Engineer: The target is a phosphohydrolase from Cupriavidus.
Target sequence: MAVELQVTLTVPQAMAVLWHDAVYVPGLDKGVNDKASALLMRDQMLRDGWLDFEAGCQIADSAASIILDTVEHVPSTEVAKIVLDLDLHRLAVEASIFEKHATEIYTEYATLLMRTPDPALAWRSGRAAVYESFLARDRIYHSDSCAIWEGPARRNLECGLRTLRDGGADV
Starting binder: MRILFLRYFTKSLFKYLKDNPDPDMNPIFKNALKFKEESKEEFKKNKKILEKLKDEKEKEKVEKKLEKMFIKFFEKLLKESKQ

This is the structural model for those sequences.
């Protein structure tokens, strides 16, 4: 992703990209995975000796702040913008790939969905809410480098939302 | 496996930054992801071995072998990234 855009990342940004999804357990409360991921990164940095230096502490703090911003994909700092945008590249991919990614997410959540009274409705309503939340934003992407993804992402989200509301997903 | 990769990458980067402050992270990041993909099966194999071992001495031997392999590879990767 970053290489394809020829975007240069700082050390904190690169650390955030790598660590932000280090903990991934479907079904946890919002932000729990992201907080756990940031804590794991900081623990590793402590063990390595990064935190013995002020520059290392600044890197750890900046990377952790960026990881936490991935919860809502709303940047709290300028340096977070490109990292959040890169995390959302999956929205702007070719339509067939976008739908394949949706199927993979369904598979990850299948066990949890089957515990609900109506798994198909739970999937459609939950997924539609996610697409609606992105479409409601003035901008999905916050950096100039990723602005070209806005059109394709919105087309994928709109098409996906229509499919979910029609209730016709065969996958 | 993702966690193990991240831990060794983080440790190796720290050592690298001591001699190379403010590096171009793009080639380092690109090569780190390539290594992650290429080493994926080797890490799965060693994780299964570690989970089955009960002897702390044997676990330590496997973990140190993995650490040396990572350090050696990341040293090579970082050397190549300086182009």
């Amino acid at each position: 992703m970053a290489v394809e855009l020829q975007v240069t990342l700082t050390v904190p940004q690169a650390m955030a990209v790598l660590w932000h999804d280090a903990v991934y357990v479907p079904g946890l409360d919002k932000g729990v995975n992201d907080k756990a991921s940031a804590l794991l990164m900081r623990d590793q940095m402590l063990r390595d000796g990064w935190l013995d230096f002020e520059a290392g502490c600044q890197i750890a703090d900046s990377a952790a702040s960026i990881i936490l911003d991935t919860v809502e994909h709303v940047p709290s700092t300028e340096v977070a913008k490109i990292v959040l945008d890169l995390d959302l590249h999956r929205l702007a991919v070719e339509a067939s790939i976008f739908e394949k990614h949706a199927t993979e997410i369904y598979t990850e959540y299948a066990t949890l969905l089957m515990r609900t009274p109506d798994p198909a409705l739970a999937w459609r309503s939950g997924r539609a809410a996610v697409y609606e939340s992105f479409l409601a934003r003035d901008r999905i992407y916050h950096s100039d480098s990723c602005a070209i993804w806005e059109g394709p992402a919105r087309r994928n989200l709109e098409c996906g939302l229509r499919t979910l509301r029609d209730g016709g997903a065969d996958v | 496996m993702r966690i193990l990769f991240l831990r060794y990458f983080t440790k190796s980067l720290f050592k690298y930054l001591k001699d190379n402050p403010d590096p171009d992270m793009n080639p380092i990041f690109k090569n780190a992801l390539k290594f992650k993909e290429e080493s994926k099966e080797e890490f799965k194999k060693n994780k299964k071995i570690l989970e089955k071992l009960k002897d702390e001495k044997e676990k330590e031997k496997v973990e140190k072998k993995l650490e040396k392999m990572f350090i050696k590879f990341f040293e090579k990767l970082l050397k190549e990234s300086k182009q």
Analyst: Every structure and outcome here is computed, a forecast of interface quality with no laboratory measurement behind it.

Engineer: The first candidate is L6I+F9N+L17V, all in the binder's helix 1. Leu6 packs against the target's Leu18, Trp19 and Ala22, Phe9 against its Leu18, and Leu17 against its Val11 and Trp50. How does it compare with the starting design?

Analyst: It scores far below. The prediction no longer places the binder with any confidence, so there are no new contacts to read. All three old side chains are nonpolar and sit on mostly nonpolar target residues. Asn9 brings polarity there, which may hurt, but the three replacements can't be separated. The starting design remains the current lead.

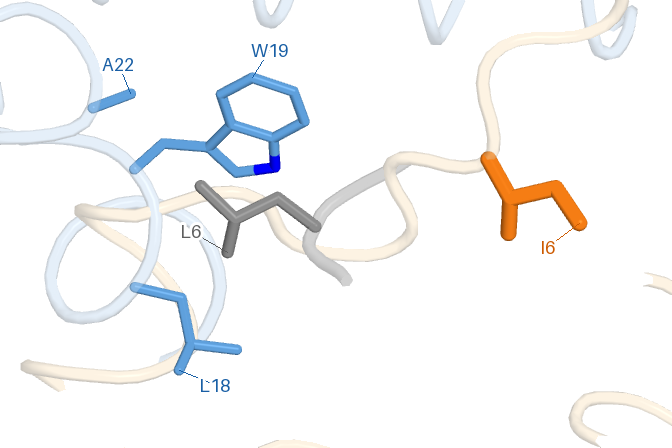
Close-up of L6I near the target's Leu18, Trp19 and Ala22, with the old side chain gray, the new one orange and the target's residues blue, the variant laid onto the earlier design's pose. Dashes in these pictures mark polar contacts in a single prediction; a bond that most other predictions lack is treated as absent in the text.

Engineer: Next is R7V+L13K, again in helix 1. Arg7 lies against the target's Gln44, and Leu13 against its Trp50. One position loses a charge and the other gains one. What follows?

Analyst: This candidate also scores far below the current lead, and again no trustworthy placement comes out. A likely reason is that Lys13 puts a charge where a nonpolar side chain had met the large aromatic Trp50. Losing Arg7 could matter as well, and the pair doesn't tell us which counts more. Neither replacement is kept.

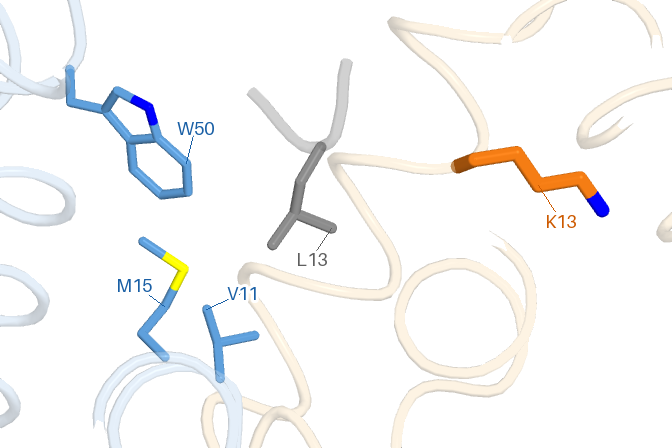
Close-up of L13K near the target's Val11, Met15 and Trp50, the variant laid onto the earlier design's pose.

Engineer: Now Y8H+F29M. Tyr8, in helix 1, has no lasting contact with the target. Phe29, in helix 2, packs on the target's Val17 and Leu18. Does the pair help?

Analyst: It scores above the current lead and takes its place, so both replacements carry forward. His8 still touches nothing steadily. Met29 keeps Val17 and Leu18 and adds the target's Ala14, while the binder's Asn26 now reaches the target's Val3. Methionine is nonpolar and slimmer than phenylalanine, which may suit this patch, though the credit belongs to the pair until one is tried alone.

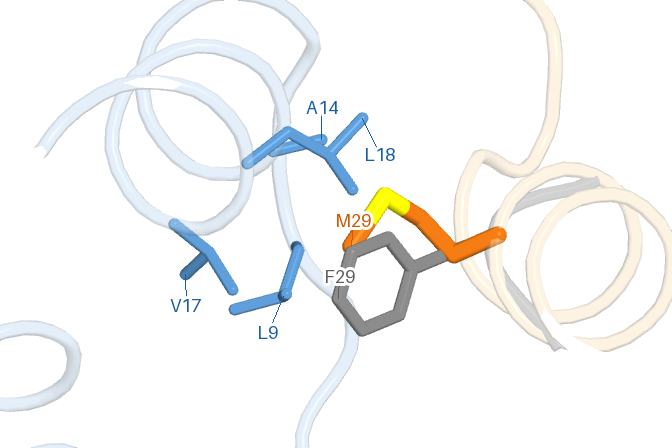
Close-up of F29M near the target's Leu9, Ala14, Val17 and Leu18.

Engineer: L17N comes alone. Leu17 of helix 1 packs on the target's Val11 and Trp50. What does a polar side chain do there?

Analyst: It drops the candidate far below the current lead, and the predicted complex loses its confident arrangement. With a single replacement, the fall can be assigned to position 17. Asparagine is polar, and it probably makes a poor partner for a valine and a tryptophan. Leu17 stays.

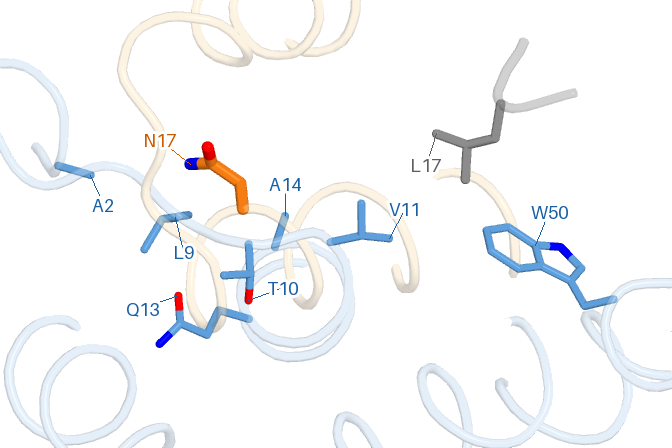
Close-up of L17N near the target's Val11, Ala14 and Trp50, the variant laid onto the earlier design's pose.

Engineer: The next candidate is S12G+F14H+E67D. Ser12 in helix 1 and Glu67 in helix 3 have no steady target contact. Phe14, in helix 1, packs on the target's Asp48, Gly49, Trp50 and Phe53. Where does it land?

Analyst: It scores above the current lead, and all three replacements are carried forward. His14 hydrogen-bonds to the backbone of the target's Asp48 and still packs on Gly49 and Trp50, but no longer on Phe53. The binder's Ile3 also picks up the target's Ala22. Gly12 and Asp67 remain without steady contacts. Histidine is both aromatic and polar, a plausible match for this mixed patch, but the trio isn't split, so its share is unknown.

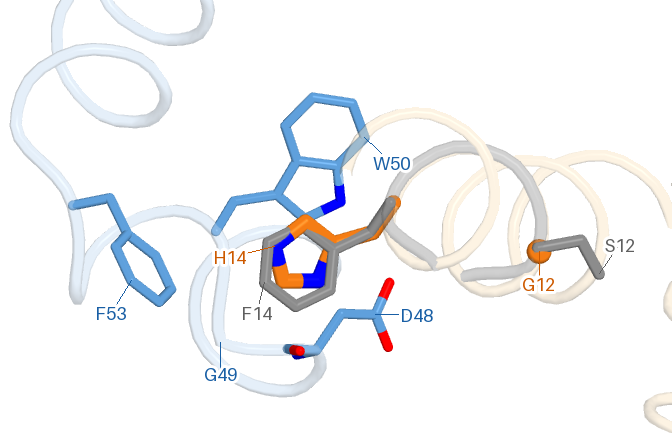
Close-up of F14H and S12G near the target's Asp48, Gly49, Trp50 and Phe53.

Engineer: R2W is a single replacement near the start of helix 1. Arg2 forms a salt bridge with the target's Asp21 and packs on it. Can a large aromatic ring stand in?

Analyst: Not by these predictions: the candidate scores below the current lead. Trp2 finds no steady contact with the target. Tryptophan carries no positive charge to pair with the negative Asp21, which probably accounts for the loss. Arg2 stays.

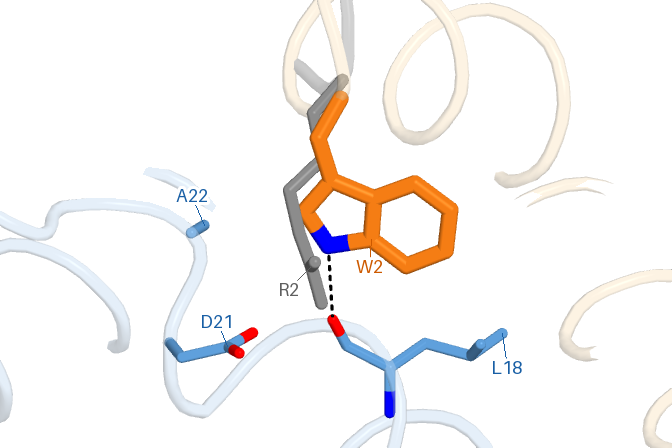
Close-up of R2W near the target's Leu18, Asp21 and Ala22.

Engineer: K11P also comes alone. Lys11, in helix 1, hydrogen-bonds to the target's Asp48 through its own backbone and packs on that residue. What does proline do?

Analyst: The candidate scores far below the current lead, with no reliable pose left to inspect. Proline generally fits badly within a helix, so it may disturb helix 1 as well as the backbone contact with Asp48. Lys11 is retained.

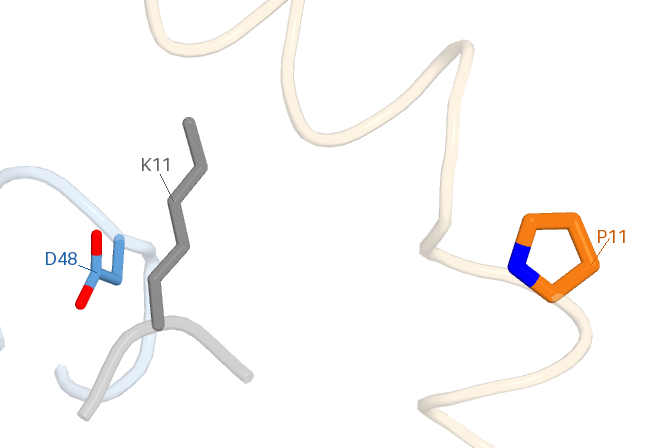
Close-up of K11P near the target's Asp48, the variant laid onto the earlier design's pose.

Engineer: E41D+K44E changes two helix 2 positions, neither with a steady target contact. Does anything move?

Analyst: Hardly: the candidate scores level with the current lead. Asp41 and Glu44 are also free of steady target contacts. That fits with the change lying away from the interface, even though K44E reverses a charge. The lead is unchanged, and neither replacement is adopted.

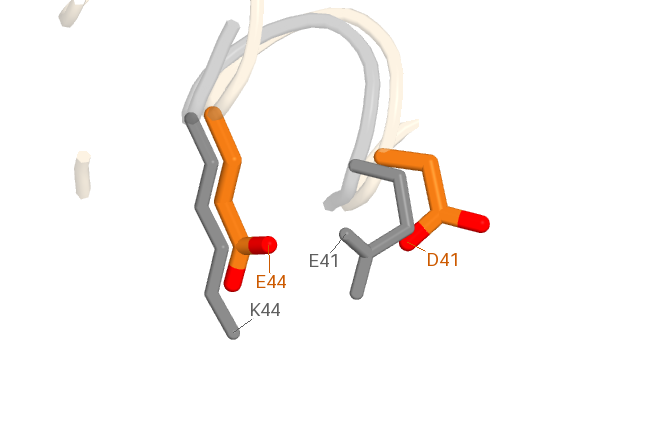
Close-up of E41D and K44E, with no target residue close enough to be drawn.

Engineer: Here is I3L+L6A+M29L. In helix 1, Ile3 packs on the target's Ala22 and Leu40, and Leu6 on its Leu18 and Trp19. In helix 2, Met29 packs on Ala14, Val17 and Leu18. All three stay nonpolar. Is that enough?

Analyst: No, it scores far below the current lead. Leu3 trades Ala22 for Trp19 while keeping Leu40. Ala6 keeps Trp19 but loses Leu18, and Leu29 touches the same three residues as Met29. The smaller side chain at 6 may leave part of the nonpolar patch uncovered, but this set can't prove it. The lead holds.

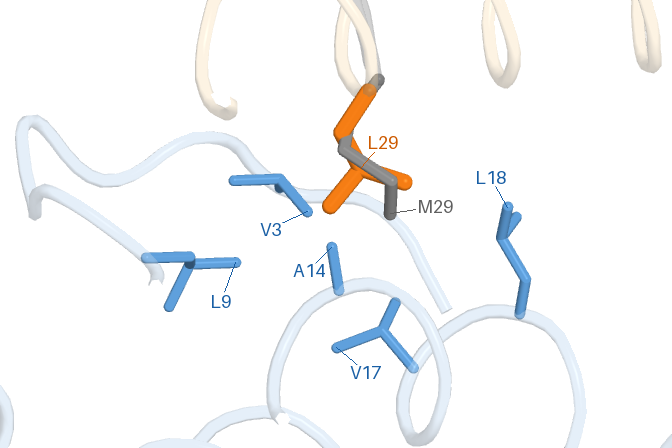
Close-up of M29L near the target's Val3, Leu9, Ala14, Val17 and Leu18.

Engineer: L6A returns in L6A+L17F+K30Y. Leu6 packs on the target's Leu18 and Trp19, Leu17 on its Val11 and Trp50, and Lys30, in helix 2, only grazes its Val3. What does this combination give?

Analyst: It scores below the current lead. Ala6 still meets Leu18 and Trp19, and Phe17 keeps both old partners while adding the target's Phe53 and Ile59. Tyr30 has no steady contact. Elsewhere, Arg2 loses its salt bridge with Asp21, and Met29 loses Val17 and Leu18. Those losses may outweigh what the larger Phe17 gains, though no one replacement can be blamed. None is kept.

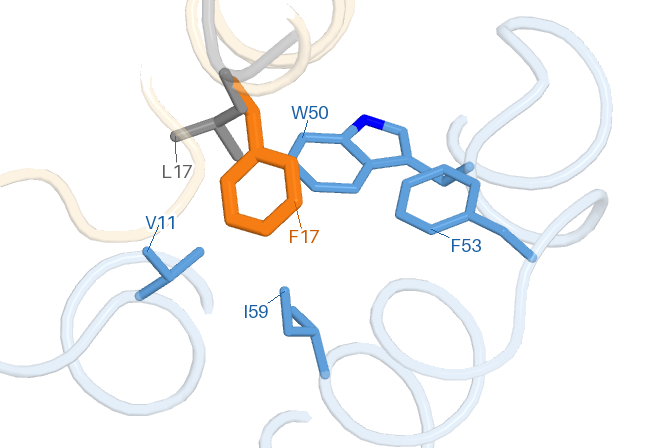
Close-up of L17F near the target's Val11, Trp50, Phe53 and Ile59.

Engineer: I3L+P27L pairs a helix 1 residue with one in helix 2. Ile3 packs on the target's Ala22 and Leu40, while Pro27 makes no steady contact. Any change?

Analyst: The candidate and the current lead score about the same. Leu3 again swaps Ala22 for Trp19 and holds Leu40, and Leu27 stays out of steady contact. The binder's Thr10 stops packing on the target's Met15, and Met25 on its Leu9. Leucine and isoleucine are similar in size and polarity, which may be why little changes. The lead stays as it is.

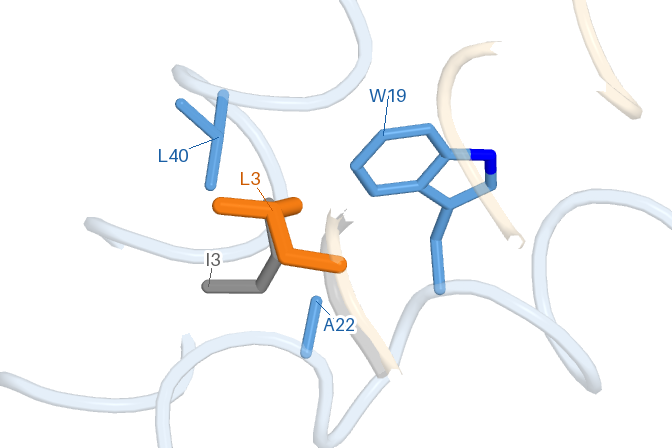
Close-up of I3L near the target's Trp19, Ala22 and Leu40.

Engineer: R2K+I3L+H14F touches three helix 1 contacts. Arg2 has its salt bridge to the target's Asp21, Ile3 packs on Ala22 and Leu40, and His14 hydrogen-bonds to the backbone of Asp48 while packing on Gly49 and Trp50. How does it fare?

Analyst: It comes out even with the current lead. Lys2 keeps the salt bridge and also hydrogen-bonds to Asp21's backbone. Leu3 packs on Trp19 and Leu40. Phe14 gives up the hydrogen bond but packs on Asp48, Gly49, Trp50 and Phe53. Preserving the positive charge at 2 probably helps hold the score. The lead keeps Arg2, Ile3 and His14.

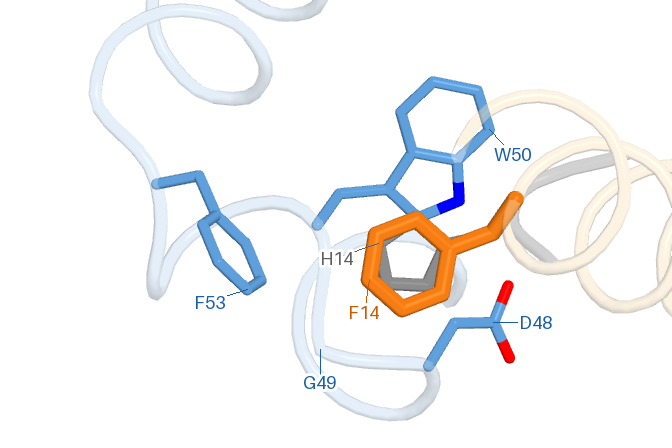
Close-up of H14F near the target's Asp48, Gly49, Trp50 and Phe53.

Engineer: Now L6G+R7V+H14W. Leu6 packs on the target's Leu18 and Trp19, Arg7 hydrogen-bonds to and packs on its Gln44, and His14 has the Asp48, Gly49 and Trp50 contacts just described. What happens?

Analyst: This candidate scores far below the current lead, and the binder shifts on the target. Gly6 scarcely reaches Trp19. Val7 still packs on Gln44 without the hydrogen bond. Trp14 keeps all of His14's contacts and adds Phe53. Glycine has no side chain to fill the space left by Leu6, a likely weakness, although the three changes arrive together. All are dropped.

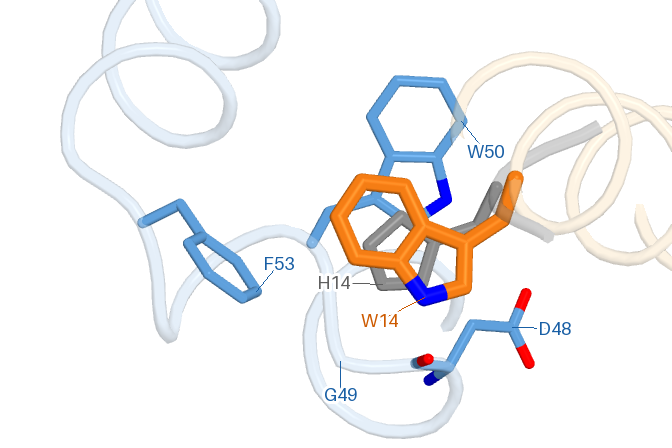
Close-up of H14W near the target's Asp48, Gly49, Trp50 and Phe53.

Engineer: R2M+M29L removes the charge of Arg2, which pairs with the target's Asp21, and reshapes Met29, which packs on Ala14, Val17 and Leu18. Is the result different?

Analyst: Yes, it scores below the current lead. Met2 makes only slight contact with the target's Leu18, while Leu29 keeps all three of Met29's partners. The binder's Leu33 gains Leu18, but Ile3 loses Ala22 and Met25 loses Leu9. The missing positive charge opposite Asp21 is the likelier cause, yet M29L can't be cleared. The lead stands.

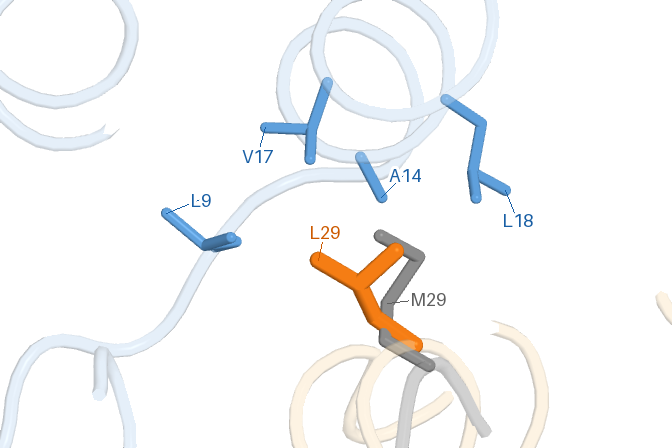
Close-up of M29L near the target's Leu9, Ala14, Val17 and Leu18.

Engineer: H14D+M25E+K30L spans both helices. His14 contacts the target's Asp48, Gly49 and Trp50. Met25 packs on Leu9, Val11 and Ala14, and Lys30 grazes Val3. What is the outcome?

Analyst: It scores far below the current lead, with no dependable pose and so no new contacts. Two of the replacements add negative charge, one near the target's own negative Asp48 and the other among nonpolar residues. Either could be costly, but they aren't tested apart. Nothing is carried forward.

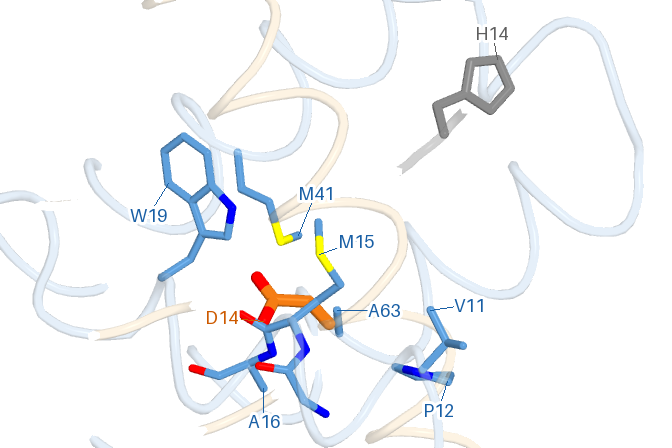
Close-up of H14D near the target's Met15, Trp19 and Met41, the variant laid onto the earlier design's pose.

Engineer: I3V+L6A+F9I trims three nonpolar helix 1 side chains. Ile3 packs on the target's Ala22 and Leu40, Leu6 on Leu18 and Trp19, and Phe9 on Leu18. Does the smaller set hold?

Analyst: It scores far below the current lead, although Val3, Ala6 and Ile9 keep every one of those partners. Arg2 gains Ala22, Phe5 gains Leu18 and Arg7 gains Trp19, but Arg2 loses its salt bridge with Asp21 and Met29 loses Val17. Less nonpolar bulk may weaken the packing, though the contacts don't fully explain so large a drop. The lead is unchanged.

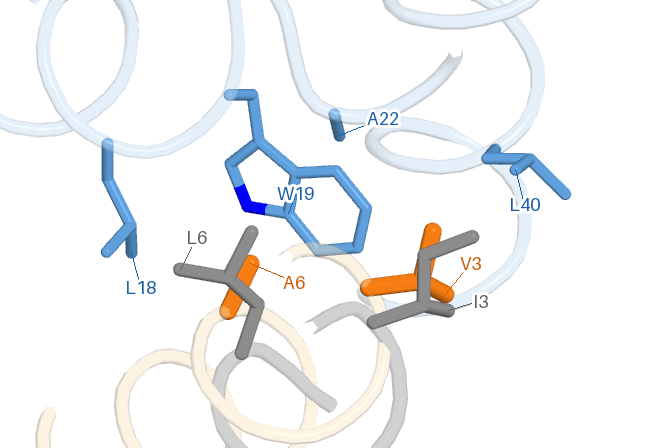
Close-up of I3V and L6A near the target's Leu18, Trp19, Ala22 and Leu40.

Engineer: L77I is a lone replacement in helix 3, where Leu77 has no steady target contact. Does it register?

Analyst: It does: the candidate scores above the current lead and replaces it. Ile77 doesn't touch the target steadily either, and the one listed change is that Arg2 stops packing on Asp21. The contacts don't explain the gain.

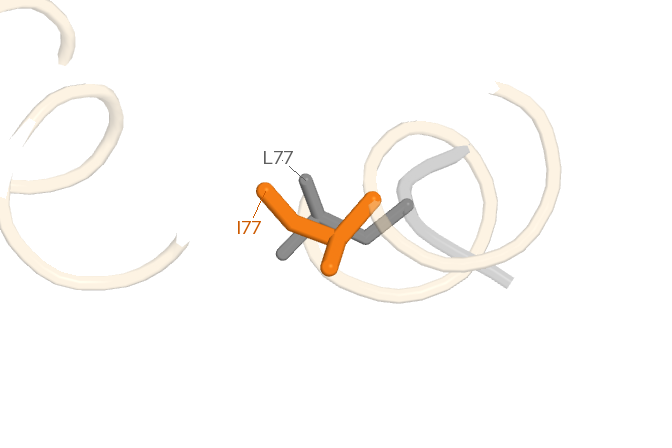
Close-up of L77I, with no target residue close enough to be drawn.

Engineer: Which design is best overall, and what does it contain?

Analyst: The L77I candidate, which carries Y8H, S12G, F14H, F29M, E67D and L77I. It scores far above the starting design, with a confidently predicted interface.
Final design: MRILFLRHFTKGLHKYLKDNPDPDMNPIMKNALKFKEESKEEFKKNKKILEKLKDEKEKEKVEKKLDKMFIKFFEKILKESKQ

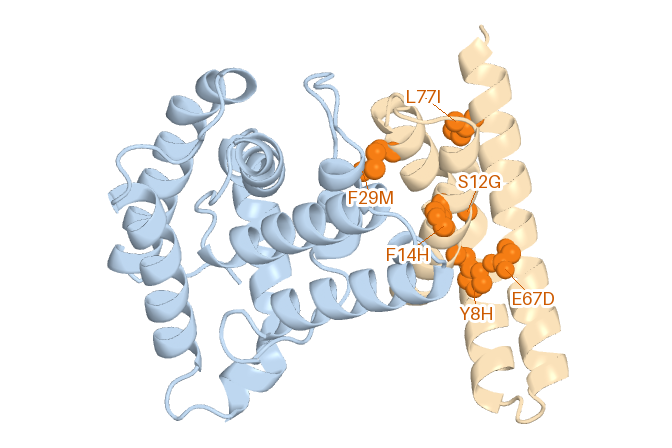
The whole final complex, with the target pale blue, the binder pale orange and the side chains that differ from the start as orange spheres.

Engineer: So what does this target want from a binder?

Analyst: The predictions favor a nonpolar face on helix 1, set against the target's Leu18, Trp19 and Trp50. Leu17 has the clearest support, since asparagine alone is ruinous there; valine and phenylalanine appear only in losing combinations. Leu6 looks worth keeping, because every set that alters it scores lower, but it is never changed alone. Phe9 and Leu13 call for similar caution. Position 3 seems to accept isoleucine or leucine.

At position 2, a positive charge facing Asp21 is favored: arginine serves, lysine holds level in company, and tryptophan alone loses. Arg7 probably deserves to stay beside Gln44, though both sets with valine include other changes. Keep proline out of position 11.

Position 14 can apparently be histidine or phenylalanine, while the sets with tryptophan or aspartate fall far behind. On helix 2, nonpolar side chains suit positions 25 and 29. Methionine at 29 belongs to a winning pair, and leucine there remains unresolved. Above all, avoid placing polar or charged groups against the nonpolar patches, and don't count contacts alone: some candidates keep most of them and still score far lower.